User: Which surface of the DUF982 domain-containing protein from the Rhizobium/Agrobacterium group does this antibody Fv cover?

Target: MATGDWEKPVIIALPGFAHREVAGPFEALALLNEGWPTMAGAPFIKAKVACRAALEDRITPEQARRDFERAAREASRFQR

Starting design: VH: EVQLQQSGAELVRAGSSVKMSCKASGYTFTDRYMNWVKQRPGQGLEWIGYINPGDGSTKYNEKFKGKTTLTVDKSSSTAYMQLRSLTSEDSAVYFCARNSRLRRNGLFLYWGQGTTLTVSS VL: DISMTQGTSSLSARLGDRVTISCRASQDINKNVNWYQQKPDGTVSLLIYYANILYSGVPSRFSGSGSGTDYSLTISTLEQEDIATYFCQQTNSLPFTFGGGTKLEIK

Structure prediction before any mutation:
């Protein structure tokens, strides 16, 4: 049985997080709200907005996945 | 527009069974879980369970196993709840409530108007 | 099962008052709490999810807060249309459970 809302989870490895499989917009929003490495960039803001929209059934979970991936890529640039 | 239209009020005798319906419109019926919630005066709200309309799989609150059966009819976009062996404790308003597309988070975005069940002796 | 306790079953306030409704979980639910409004006609609608995120279209006078086991819903300036019963719901684990409700009245 599928346990998340994304067919393919997003894999993240960021400062303060162990390697994580992020299975959907709810899990993604929880991470974005609590200790995300960068809080001012456009990808971070877009990911939060998109995950909220997916939770509220305004966009698909997969649309939010793309925006979360962008935020994760931005955040990984700062972990060096 | 999303609508959940529930069947009308029921007056039934103790010991019998009842089956109530929740007709969905305004979205693809099989894409979202349907939940059922019981409300008795003074008892608040109780989650009964959910059904995946895509494959008919169910999850029940243990409290309601044996009492309830959840089913769907995909062709009419209708969810059903059957209650058996009725007692006065089953007198309540019953709601159907649709999840967001994100089924695991328990977020009930749309609620039906409720069906009042009165169980008489 | 995680029990949800709303300590006040009925609350009276004046128009324009700041109103706070509390909800306590029997264990840490990690902000997995939603708030619903039930109007006198029985209509139920979502107000807030994940403890403090306002559902789109809900007036900004509503807000949520809390963490761990203690959560609250606040109406900053009470309006006549806010006469309703308010329920918290935890979604941390199955079965989903609700508080007993707080009926809000205008005095």
């Amino acid at each position: 049985m599928a346990t998340g809302d994304w067919e393919k989870p997003v894999i993240i490895a960021l400062p303060g997080f162990a390697h994580r499989e992020v299975a959907g917009p709810f899990e993604a929003l929880a991470l974005l709200n609590e200790g995300w490495p960068t809080m001012a960039g456009a990808p971070f803001i877009k990911a939060k907005v998109a995950c909220r929209a997916a939770l509220e059934d305004r966009i698909t979970p997969e649309q939010a996945r793309r925006d979360f991936e962008r935020a994760a890529r931005e955040a990984s640039r700062f972990q060096r | 527009e999303v609508q959940l239209q529930q069947s009308g009020a029921e007056l039934v005798r103790a010991g019998s069974s009842v089956k109530m319906s929740c007709k969905a419109s305004g979205y693809t019926f099989t894409d979202r879980y349907m939940n059922w919630v019981k409300q008795r005066p003074g008892q608040g709200l109780e989650w009964i369970g959910y059904i995946n309309p895509g494959d008919g799989s169910t999850k029940y609150n243990e409290k309601f196993k044996g009492k309830t059966t959840l089913t769907v009819d995909k062709s009419s976009s209708t969810a059903y709840m059957q209650l058996r062996s009725l007692t006065s404790e089953d007198s309540a308003v019953y709601f159907c409530a649709r999840n967001s597309r994100l089924r695991r988070n328990g977020l009930f975005l749309y609620w039906g108007q409720g069906t009042t069940l009165t169980v008489s002796s | 099962d995680i029990s949800m306790t709303q300590g006040t079953s009925s609350l009276s306030a004046r128009l324009g008052d700041r109103v706070t409704i509390s909800c306590r979980a029997s264990q840490d639910i990690n902000k997995n709490v939603n708030w619903y409004q039930q109007k006198p006609d029985g209509t139920v609608s979502l107000l807030i999810y994940y403890a403090n995120i306002l559902y789109s279209g809900v007036p900004s006078r509503f807000s949520g807060s809390g963490s761990g086991t203690d959560y609250s819903l606040t109406i900053s300036t009470l309006e006549q249309e806010d006469i309703a019963t308010y329920f918290c719901q935890q979604t941390n684990s199955l079965p989903f459970t609700f508080g007993g409700g707080t009926k809000l009245e205008i005095k």

Reply: It covers a hydrophobic patch formed by the target's helical residues F26, L29 and L55, along with the neighboring acidic pair E56 and D57. The structures are modeled, so read every effect on binding as a prediction rather than a measurement. Binder residues carry a VH or VL label, unlabeled residues are the target's, and numbering is sequential along each chain.

User: Tell me if combining VH R98Q, VH L102P, VL Y49F and VL Y55M compromises binding.

Reply: No, predicted binding is about the same, so the starting design stays. VH 98 loses its salt bridge to D57, and VL 49 loses its hydrogen bond to E56 but packs against the hydrophobic patch. VH 102 moves from around P25 and L55 to E27, while VL 55 stays against E56. The binder shifts, and new contacts, including VH L107 on F26, may offset the losses.

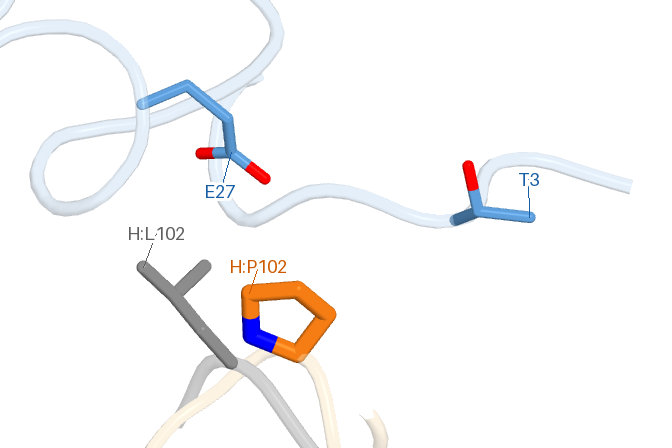
VH L102P near target T3 and E27, with the old binder laid onto the new pose, the old side chain gray, the new one orange and target residues blue. Here and below, any dashes link polar atoms that lie close in one sampled model; some don't hold up in repeat predictions, and the text doesn't count them.

User: True or false: VH L109T would outperform the best design so far.

Reply: False, it is predicted to underperform. This CDR-H3 leucine rests against E56 and D57, and the shorter, more polar threonine probably fills that space poorly. The variant has no reliable pose to confirm this.

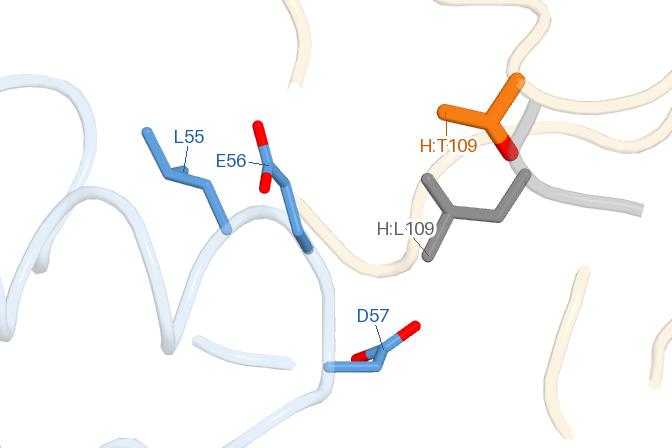
VH L109T beside target L55, E56 and D57.

User: Is the variant with VL Y50I and VL Y55N a weaker or stronger partner?

Reply: Weaker, the prediction suggests. In CDR-L2, VL Y50 covers F26 and A30, and VL Y55 lies against E56. Removing both rings may cost packing, but the new contacts are uncertain and neither edit can be singled out.

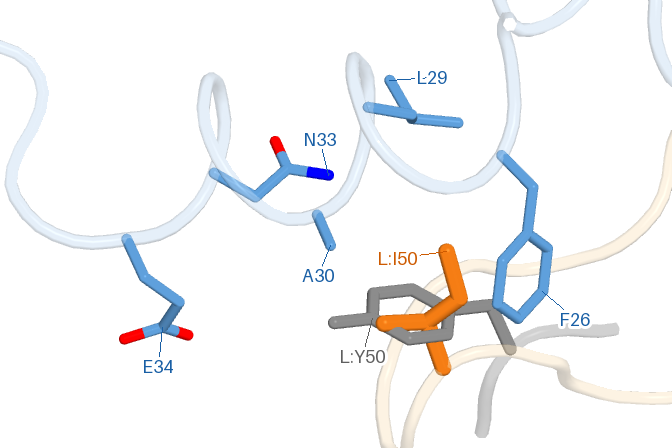
VL Y50I near target F26, L29 and A30.

User: Can you tell me whether VH R98K, VH R104Q, VL N32L and VL Y49R together improve or worsen binding?

Reply: They worsen it, as modeled. Originally VH R98 pairs with D57, VH R104 grazes T3, VL N32 meets F26, and framework residue VL Y49 contacts L55 and E56. Arginine may sit badly beside hydrophobic L55, though this variant cannot be placed with confidence.

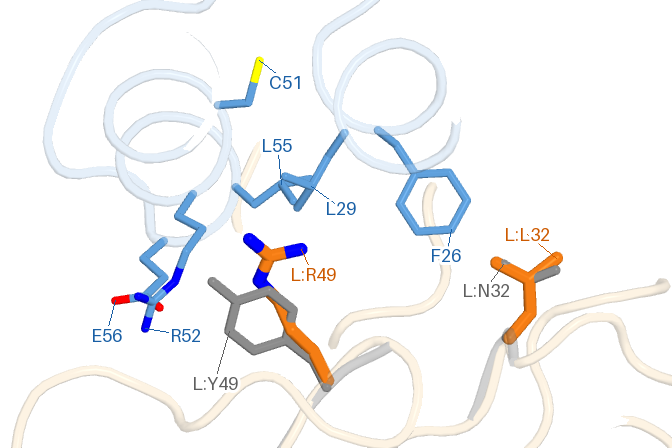
VL Y49R and VL N32L laid onto the earlier pose, near target F26, L55 and E56.

User: Could VH R32I weaken the interaction?

Reply: Unlikely; predicted binding stays similar, and the edit is not kept. The CDR-H1 arginine forms a salt bridge with D57, which isoleucine only brushes. That bridge seems dispensable, perhaps because VH R98 and VH R101 also pair with D57.

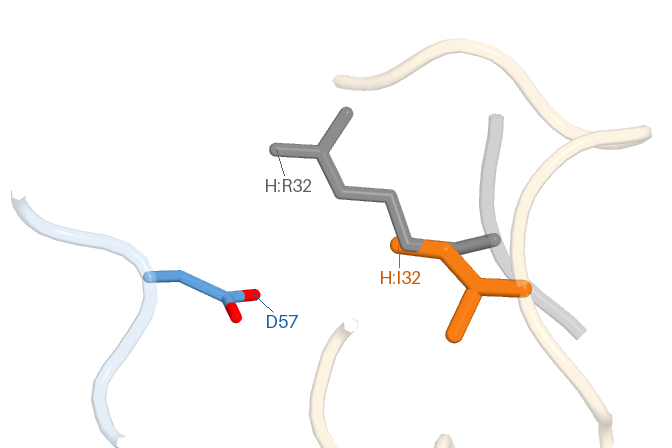
VH R32I beside target D57.

User: Tell me if VH L102V with VL Y50L compromises binding.

Reply: It doesn't; it strengthens predicted binding and gives the new best design so far. The CDR-H3 valine keeps D5, P25 and L55 but releases A54 and P61. The CDR-L2 leucine keeps F26 and trades A30 for L29. Smaller hydrophobic side chains may fit this patch more neatly, though either edit could be responsible.

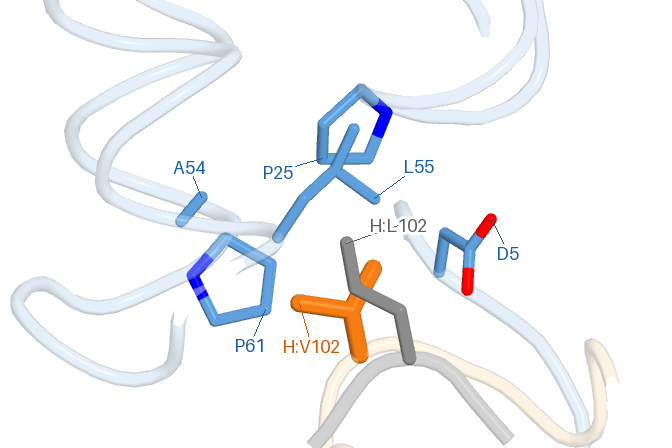
VH L102V among target D5, P25, A54, L55 and P61.

User: True or false: adding VH L107P, VH L109F, VL L54M and VL Y55D would improve on that design.

Reply: False, it is expected to bind far more weakly, with no dependable pose. Beforehand, VH L107 skims L55, VH L109 and VL Y55 touch E56, and the VL L54 backbone hydrogen-bonds to R52. Aspartate might repel E56, and proline might distort CDR-H3.

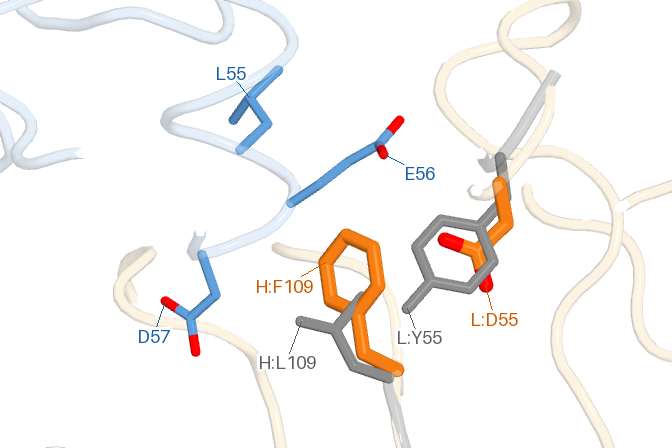
VH L109F and VL Y55D laid onto the earlier pose, near target L55, E56 and D57.

User: Do VH R32K, VH L107W, VH L109V and VL N32M make a weaker or stronger partner?

Reply: Much weaker, by prediction. The edits alter side chains that meet D57, E56 and F26, and put a bulky tryptophan near L55. Crowding is plausible, but the new arrangement is too uncertain to show a cause.

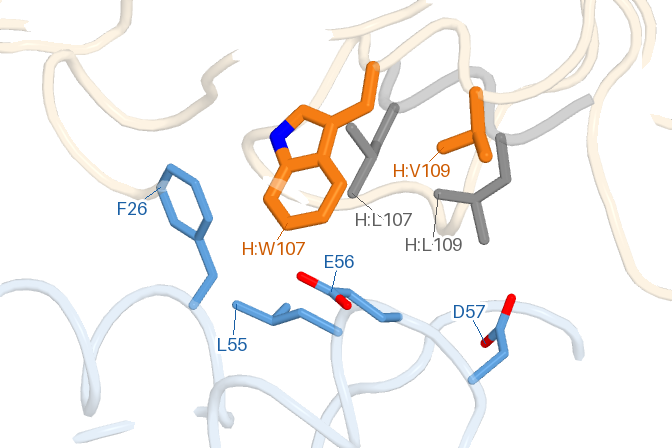
VH L107W and VH L109V near target F26, L55, E56 and D57.

User: Can you tell me whether VH L109N alone improves or worsens binding?

Reply: It worsens predicted binding. Leucine's packing against E56 and D57 gives way to an unsettled pose. As with threonine, this suggests the position needs nonpolar bulk even though its partners are acidic.

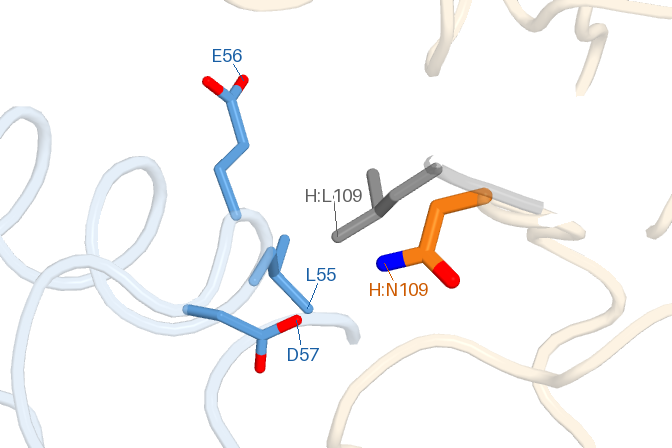
VH L109N beside target L55, E56 and D57.

User: Could VL L50E weaken the interaction?

Reply: Yes, it is expected to weaken it greatly. Leucine sits against F26 and L29, where glutamate would presumably have to shed water without a positive partner. No trustworthy pose emerges.

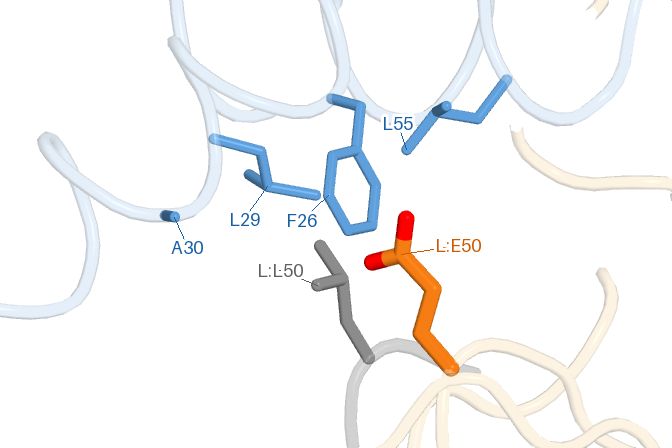
VL L50E near target F26, L29, A30 and L55.

User: Tell me if combining VH Y33K, VH D55L, VH S100Q and VL S56G compromises binding.

Reply: Yes, modeled binding is severely compromised. The original VH residues touch the target lightly at most, whereas VL S56 hydrogen-bonds to E56 and R58. Glycine removes its hydroxyl and may loosen CDR-L2, but without a clear pose any of the edits could contribute.

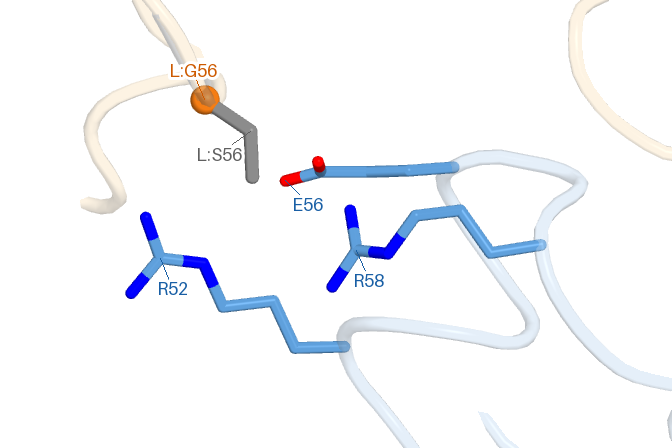
VL S56G near target R52, E56 and R58.

User: True or false: VL S56K would outperform the best design so far.

Reply: False, its computed binding is weaker. Lysine only grazes E56 and R58, losing serine's hydrogen bonds, and VH L109 slips off D57. Gains elsewhere, including a salt bridge from VH R101 to D57, apparently fail to compensate.

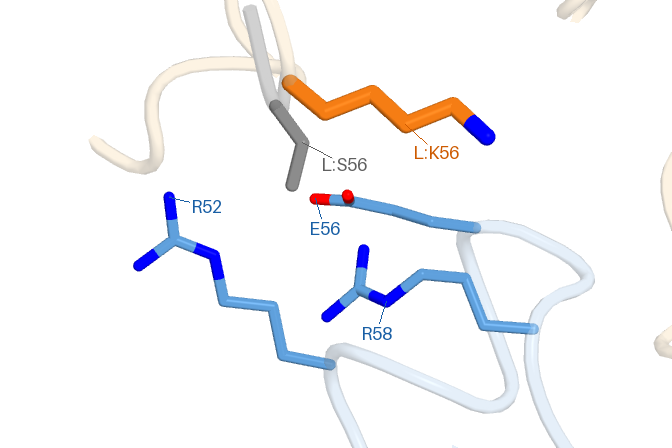
VL S56K near target R52, E56 and R58.

User: Is the variant with VH D55T and VH R98D a weaker or stronger partner?

Reply: Far weaker, it appears from the prediction. VH D55 has no stable contact, but VH R98 pairs with D57. Aspartate would likely repel D57, unlike the neutral glutamine of the first trial, though the new pose is unresolved and VH D55T may also contribute.

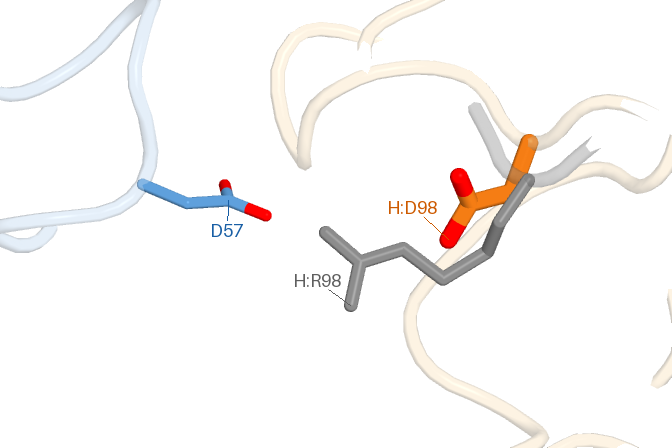
VH R98D beside target D57.

User: Can you tell me whether VH D55L alone improves or worsens binding?

Reply: It worsens it in the model. Neither side chain at this CDR-H2 position holds a lasting contact, while VH R103 gains a salt bridge to D5 and VH R104 reaches T3. The contacts do not explain the decline.

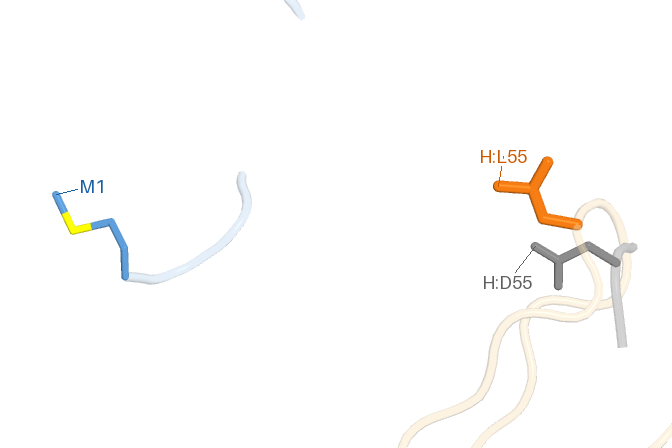
VH D55L with target M1.

User: Could VH L107E weaken the interaction?

Reply: Yes, predicted binding falls sharply, and the pose becomes uncertain. This CDR-H3 leucine only skims L55, but glutamate would bring a charge next to the hydrophobic patch, which is probably costly.

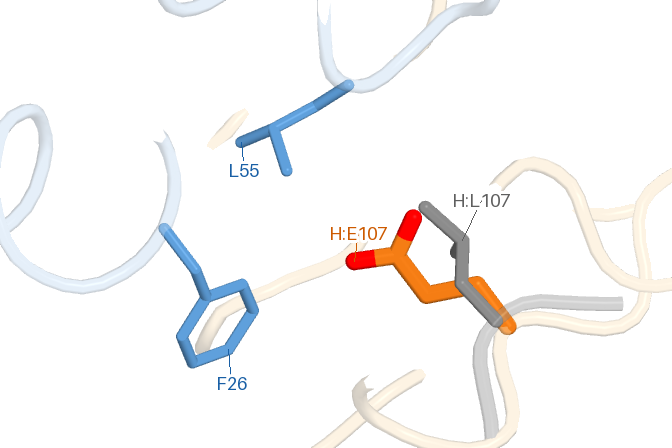
VH L107E laid onto the earlier pose, near target F26 and L55.

User: Tell me if combining VH R101V, VH N105S, VL Y55R and VL S56Q compromises binding.

Reply: It doesn't; it strengthens predicted binding, and all four edits are carried forward. VH V101 retains the backbone hydrogen bond to D57 and adds packing against D57 and P61. VH S105 settles against F26, which asparagine only brushes. VL R55 stays on E56, and VL Q56 keeps the backbone bond to E56 and the bond to R58, giving up serine's side-chain bond to E56 while leaning on R58. VL N32 leaves F26. Closer packing may explain the gain, but no edit is isolated.

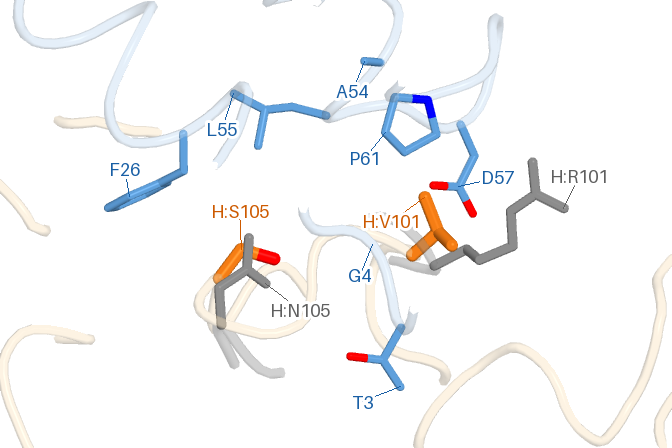
VH R101V and VH N105S near target F26, D57 and P61.

User: True or false: VH R103T would outperform the best design so far.

Reply: True, it is predicted to bind far better, and the edit is kept. The CDR-H3 arginine makes a backbone-to-backbone hydrogen bond with T3, whereas threonine has no lasting contact. Elsewhere, VH D31 now meets A2, VH Y33 and VH N52 meet M1, and VL Q56 loses its hydrogen bond to R58. The smaller side chain may let the target's N-terminus settle against CDR-H1 and CDR-H2.

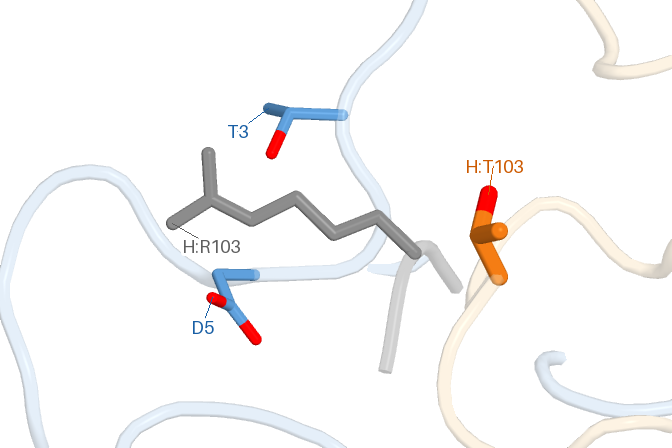
VH R103T near target T3 and D5.

User: Which design is best overall?

Reply: That last variant, which has a confident modeled interface and is predicted to bind far better than the start. It carries VH R101V, L102V, R103T and N105S, with VL Y50L, Y55R and S56Q.

Final design: VH: EVQLQQSGAELVRAGSSVKMSCKASGYTFTDRYMNWVKQRPGQGLEWIGYINPGDGSTKYNEKFKGKTTLTVDKSSSTAYMQLRSLTSEDSAVYFCARNSVVTRSGLFLYWGQGTTLTVSS VL: DISMTQGTSSLSARLGDRVTISCRASQDINKNVNWYQQKPDGTVSLLIYLANILRQGVPSRFSGSGSGTDYSLTISTLEQEDIATYFCQQTNSLPFTFGGGTKLEIK

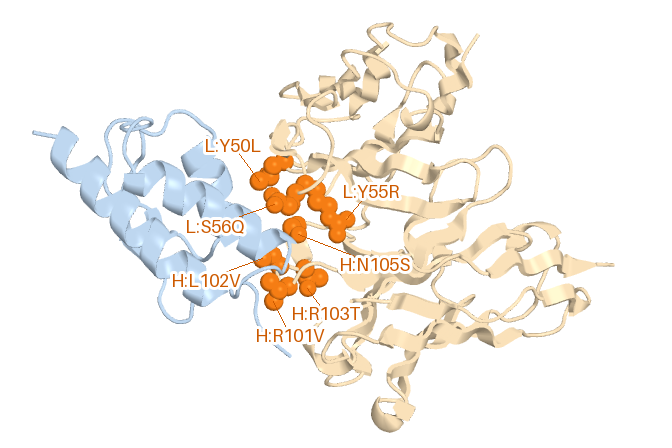
The whole final complex, with the target pale blue, the binder pale orange and side chains that differ from the start as orange spheres.

User: What does this target want from a binder?

Reply: Over F26, L29 and L55, the predictions favor modest hydrophobic side chains: leucine at VL 50 and VH 107, and valine at VH 102. Around E56, D57 and R58, they favor leucine at VH 109, arginine at VH 98 and a neutral hydrogen-bonding residue such as serine or glutamine at VL 56. Threonine is preferred to arginine at VH 103, while VH V101, VH S105, VL R55 and VL Q56 are supported only as a group.

They argue against glutamate at VL 50 or VH 107, small polar residues at VH 109, lysine at VL 56 and leucine at VH 55. Acidic residues facing E56 or D57 also look unfavorable, though that evidence comes only from combined edits.